Researcher: This site mixes exposed hydrocarbon with charged side chains and loop backbone, so a binder has to cover greasy patches without stranding polar groups. The target is a DUF6378 domain-containing protein from Hyphomicrobiales.

Target sequence: MSPEIYCSGCAKKASACDCGDVAVKPVRVTILEEGAGLTNGSRDASYGPPKVNLACSGELKAVFRKHMRRQLSAGELEAIDMVLTKVGRVATSPKPVRDTYVDGATYFAIAGEIALDVS

Starting minibinder: SPPSVAELLRNLDNLVRELLSYAAFKPGVPRGQFAVPPDAQEEVEWLAEELAEVDPEAAERFRRIIESGDADALREFLRELRRRHQ

Folding the sequences together gives this model.
Amino acid sequence: MSPEIYCSGCAKKASACDCGDVAVKPVRVTILEEGAGLTNGSRDASYGPPKVNLACSGELKAVFRKHMRRQLSAGELEAIDMVLTKVGRVATSPKPVRDTYVDGATYFAIAGEIALDVS
Amino acid sequence: SPPSVAELLRNLDNLVRELLSYAAFKPGVPRGQFAVPPDAQEEVEWLAEELAEVDPEAAERFRRIIESGDADALREFLRELRRRHQ
């Protein structure tokens, strides 16, 4: 069940808001809405040098495995690997890219669903 | 300096896993297909170029698969590439 969405400018529910389509939401709210399938964002950003991005995410995955104290299922580990891929792109992009955060949050939610056995 | 063949294969494996995982949760991707996330597009192009330096035939196949969006072809491509470069 999705949480109710409120207009950050007037604090009314989005369905009752009279600010029009120019209402300003906190960026964190728009990222979570996209992860829950509530978004209509655009994708036209340039990302950091591919060689650096690939090296970073590979190192993150290796460090994660080095410190694992629990045997993660294959599914949970795969979802975590995808989170780390997105974190690597956060670290190496010359500017923040909205889709990177939306996808990372979605993969982490998937990992949690698998780990907690919730369908 | 260019990556080793082993590093290239690891990077391709990670990319292919991402493309297939993205297809599983992104609305609007037809069954049997994948899509390239916007933040992965430059990596796809770069890896195709790096692959072309070690296996030009494989690089052309990879580019065609990316253009087609055929998920089964993408899975088979990685399996075949690993066999050729063991």

Modeller: Every structure here is computed, and every effect on binding is a judgment drawn from a prediction model rather than a measurement.

Researcher: What do Y22→L and F25→I do in the binder's first helix?

Modeller: The modelled interface holds about level. L22 trades a backbone hydrogen bond to target Y107 for packing against it and D103. I25 keeps target Y107 and I110 but loses D103 and T106. The starting design remains the parent.

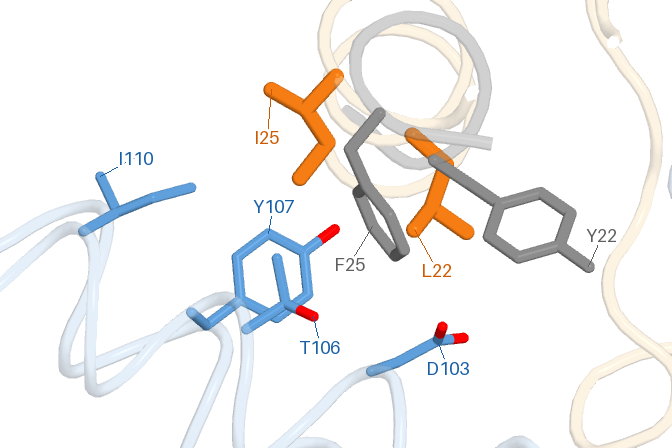
Y22→L and F25→I near target D103, Y107 and I110, with old side chains gray, new ones orange and target residues blue. Throughout, dashed lines are the polar contacts of just the one model drawn; some don't hold up in repeat predictions, and the text doesn't count them.

Researcher: And Y22→F with F25→R?

Modeller: Again the calculation has no real preference, so the parent stays. The pose shifts, F22 retains the backbone bond to target Y107, and R25 packs only on I110. Neither original side chain seems essential at this stage.

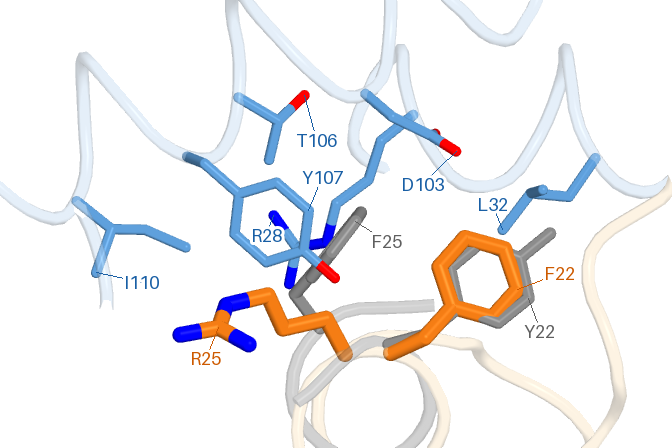
Y22→F and F25→R near target D103, Y107 and I110.

Researcher: What about P37→Q in the loop and W46→F in the second helix?

Modeller: This candidate is a far better predicted binder and becomes the parent. Q37 only grazes target K86, and F46 covers P50, K51 and L54 as tryptophan did. The gain may come from a shifted pose, in which binder N14 meets target K61 and binder Y22 reaches target L38 and T39.

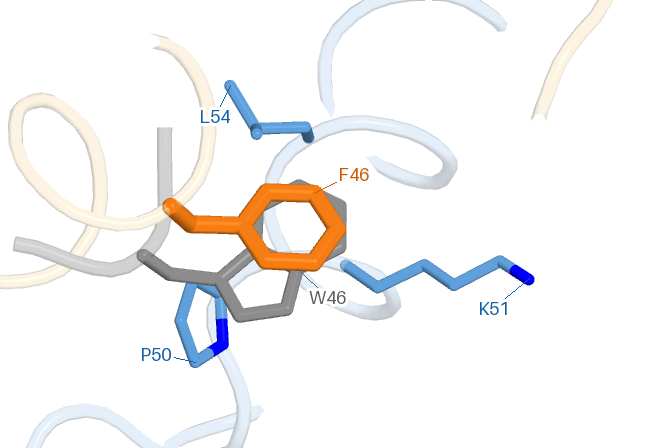
W46→F beside target P50, K51 and L54.

Researcher: Next, N14→R and E18→M?

Modeller: Strongly disfavored, with no reliable placement of the binder. N14 hydrogen-bonds to target K61 in the parent, and E18 forms salt bridges with K86 and R89. Adding positive charge and removing an acid plausibly suits these basic neighbors poorly.

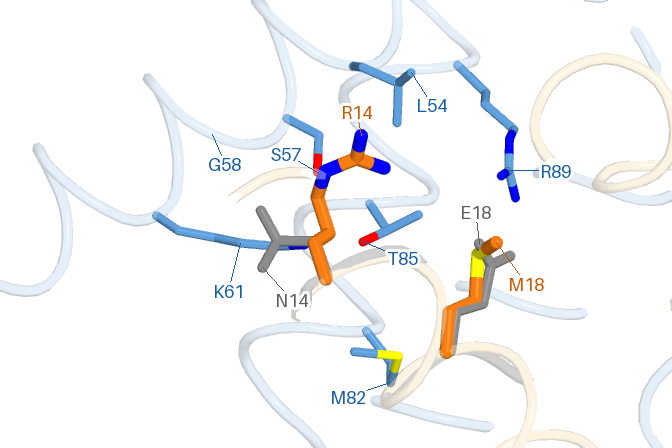
N14→R and E18→M, overlaid on the parent's pose, near target K61, M82 and R89.

Researcher: How do P38→G, E43→D and F46→W fare?

Modeller: The modelled interface deteriorates sharply, leaving no trustworthy pose. The parent's P38 rests on target N40 and G41, E43 pairs with R89, and F46 covers P50, K51 and L54. I cannot single out a cause.

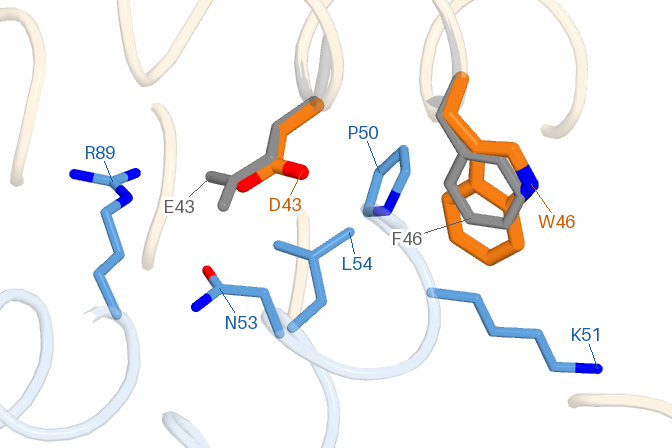
E43→D and F46→W, overlaid on the parent's pose, near target P50, L54 and R89.

Researcher: N14→P with E42→A?

Modeller: A much poorer predicted binder, in a shifted pose. Position 42 is peripheral either way, but P14 loses the hydrogen bond to target K61. Proline also lacks a backbone NH, so it may disturb the first helix.

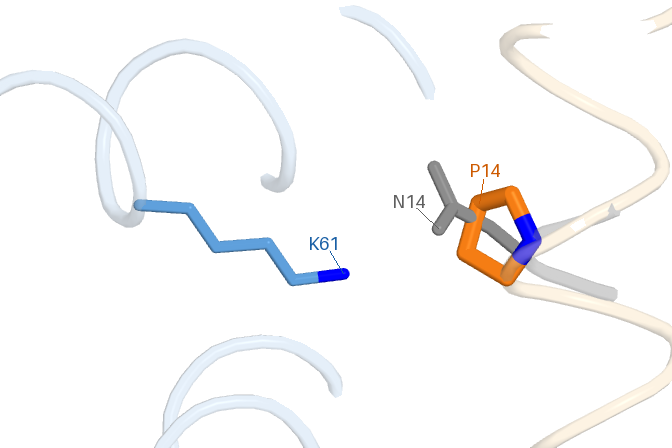
N14→P beside target K61.

Researcher: What happens with D39→N and E43→F?

Modeller: The calculation disfavors them. F43 adds packing on target Y47, N53 and R89, but loses the salt bridge to R89, while N39 gives up those to K86 and R89. Extra packing apparently cannot replace charge pairing here.

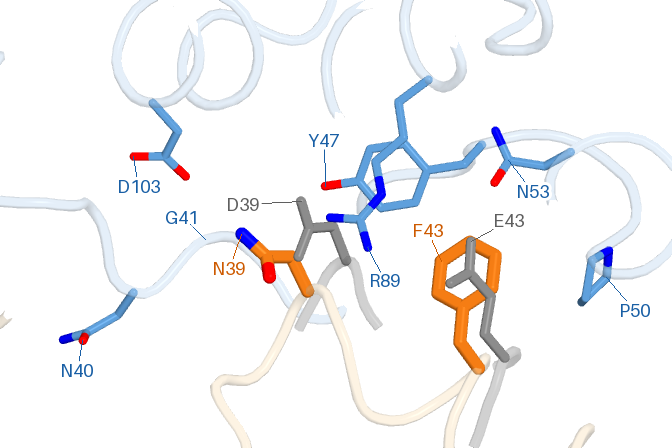
D39→N and E43→F near target Y47, N53 and R89.

Researcher: And N11→L, L19→I and F46→W together?

Modeller: The modelled interface improves, and all three carry forward. L11 extends from target L54 to A55, a sensible nonpolar match. I19 has no lasting target contact, and W46 keeps P50 and K51 but leaves L54. Binder S1 and E7 also engage target K51, so the credit cannot be assigned to one mutation.

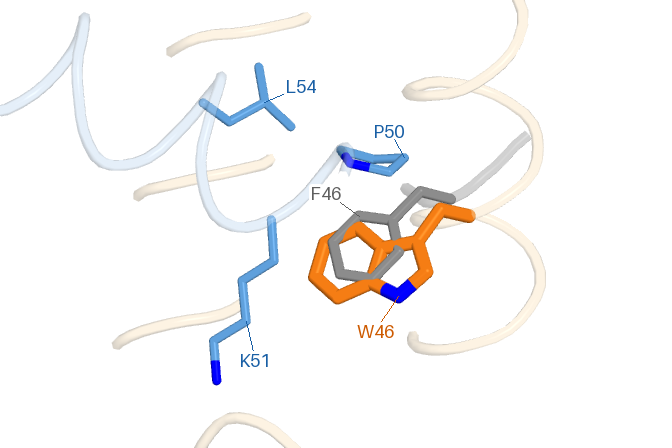
F46→W beside target P50, K51 and L54.

Researcher: What of E18→L and F25→I?

Modeller: Heavily disfavored. I25 touches the same target residues as phenylalanine, and L18 still packs on M82 and T85, but its salt bridge to R89 is gone. That loss is the likelier cause, since F25→I was tolerated earlier, though in another pose.

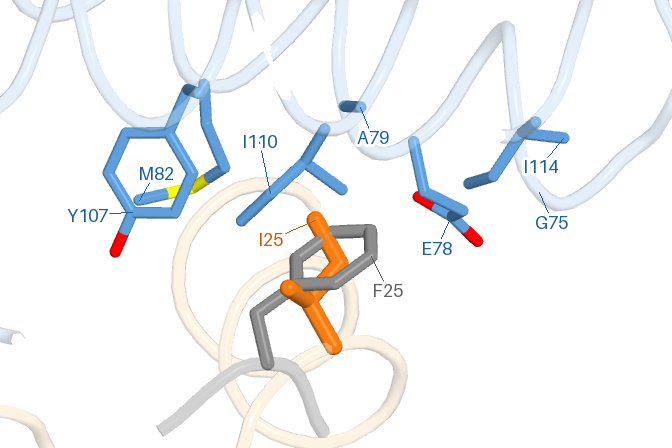
F25→I among target E78, A79, Y107 and I110.

Researcher: Suppose this parent takes P38→G and E43→D.

Modeller: The modelled interface improves greatly, giving a new parent. G38 makes a backbone-to-backbone hydrogen bond with target N40. The shorter D43 keeps P50 and L54, bonds to N53 and restores a salt bridge to R89 that E43 had lost. Binder F25 also reaches target I114. This pair fared badly alongside W46 before positions 11 and 19 changed, so background evidently matters.

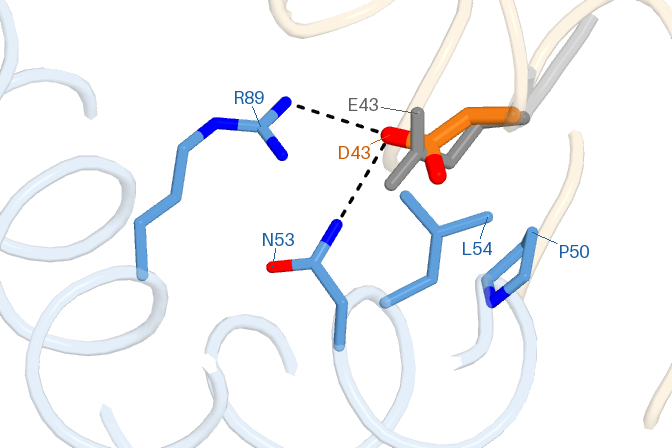
E43→D near target P50, N53, L54 and R89.

Researcher: Then K26→Q and G38→L?

Modeller: Predicted binding falls steeply. L38 keeps the backbone bond and adds packing on target N40, G41 and S42. However, Q26 loses lysine's hydrogen bonds to target L38 and N40, and binder Y22 lets go of that loop too. Either mutation could be unsettling the grip.

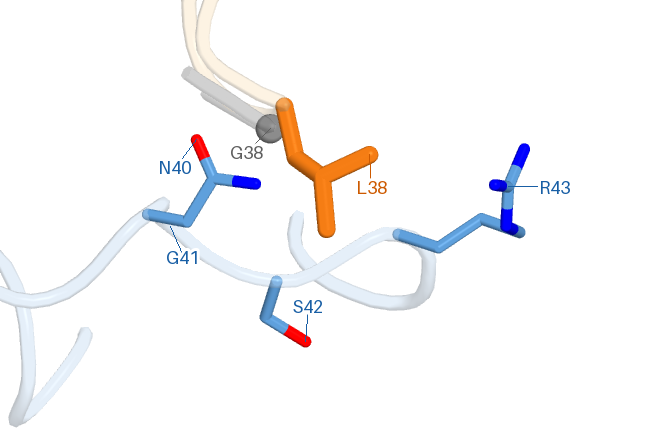
G38→L against target N40, G41 and S42.

Researcher: E18→K with D39→R?

Modeller: The calculation strongly disfavors this candidate and finds no convincing pose. Both acids pair with target R89 in the parent, and D39 also with K86, so reversing their charges probably turns attraction into repulsion.

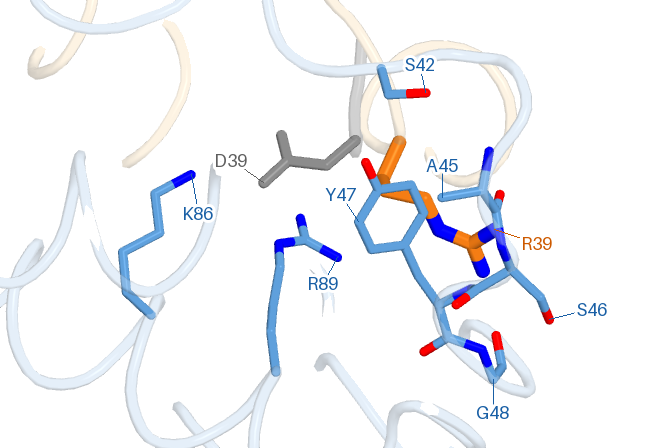
D39→R, overlaid on the parent's pose, near target Y47, K86 and R89.

Researcher: How about G38→Y, A40→R and E42→A?

Modeller: The modelled interface deteriorates badly. Y38 packs on target R43 but forfeits the backbone bond to N40. R40 reaches target N53 and L54, yet brings positive charge close to R89, and A42 has no stable contact. The lost bond and the repulsion could both contribute.

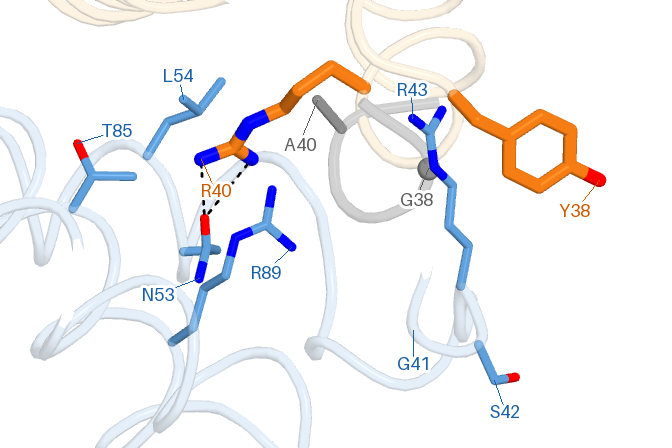
G38→Y and A40→R near target R43, N53, L54 and R89.

Researcher: And Y22→F with D39→E?

Modeller: It is a much poorer predicted binder. Without the hydroxyl, F22 loses the hydrogen bond to target T39's backbone. E39 keeps its salt bridges but loses the backbone bond to R89 and lies near the acidic D103. Preserving charge is apparently not enough, and the hydroxyl may matter in this pose.

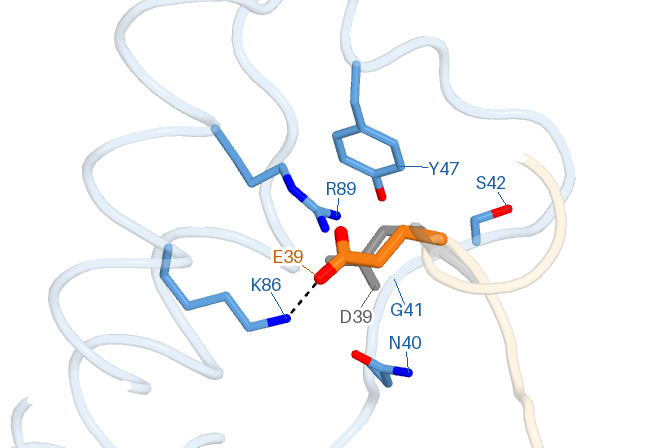
D39→E near target N40, Y47, K86 and R89.

Researcher: What do Q37→R and W46→Y give?

Modeller: A large deterioration in the modelled interface, with a shift in pose. Y46 keeps target P50 and K51. Q37 now hydrogen-bonds to target T39, K86 and D103 in the parent, whereas R37 pairs with D103 but sits near positive K86. A neutral amide may suit this mixed-charge spot better.

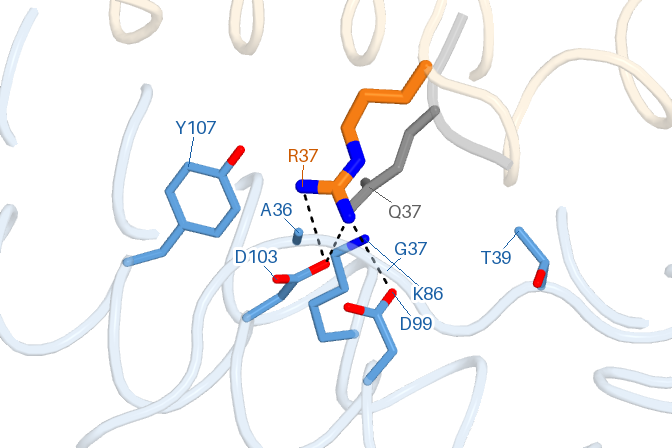
Q37→R near target T39, K86 and D103.

Researcher: D39→V and Q41→N?

Modeller: These are strongly disfavored. V39 packs on target R43 and Y47 but cannot pair with K86 or R89, and the shorter N41 loses R43. The pose moves, and binder Y22 leaves the target loop. Losing the acid is a plausible cause.

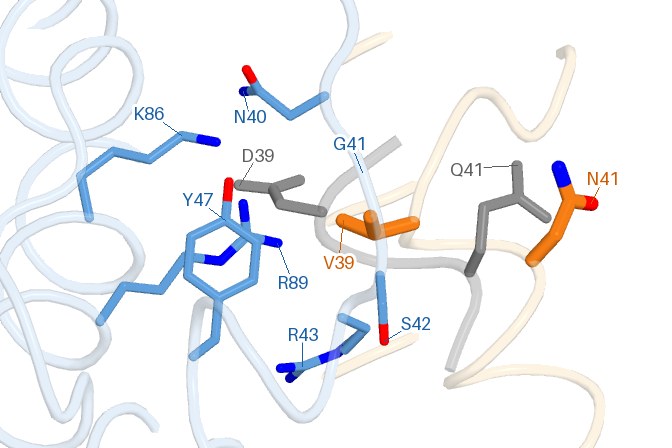
D39→V and Q41→N near target R43, Y47, K86 and R89.

Researcher: Which design comes out best?

Modeller: The one carrying N11→L, L19→I, P37→Q, P38→G and E43→D, with W46 restored. It is a far better predicted binder than the start, with a confidently modelled interface.

Final sequence: SPPSVAELLRLLDNLVREILSYAAFKPGVPRGQFAVQGDAQEDVEWLAEELAEVDPEAAERFRRIIESGDADALREFLRELRRRHQ

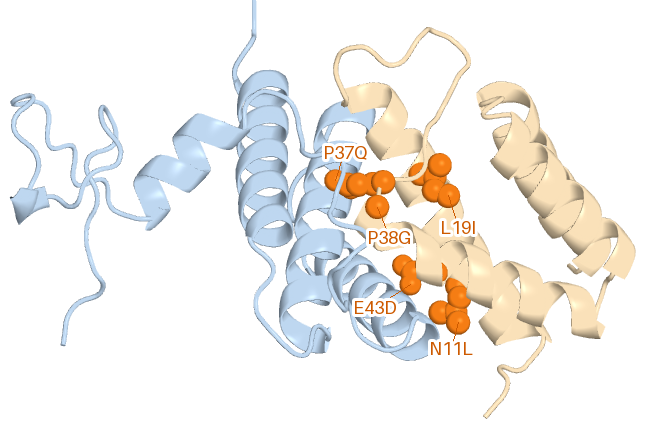
The final complex, with the target pale blue, the binder pale orange and side chains that differ from the start as orange spheres.

Researcher: So what does this target want?

Modeller: The predictions favor acids around target K86 and R89, supplied by binder E18, D39 and D43. They favor nonpolar cover from binder L11, L15, W46 and L47 over target P50, K51, L54 and A55, and from binder F25 near target Y107, I110 and I114. Hydrogen-bonding groups complete the fit: binder N14 facing target K61, and binder Y22, K26, Q37 and the G38 backbone holding the target loop from L38 to N40.

Because mutations came in groups, the individual roles are inferences. Still, the calculations argue against removing those acids, placing positive charge near target K61, K86 or R89, putting proline at binder position 14, or adding bulk at binder position 38.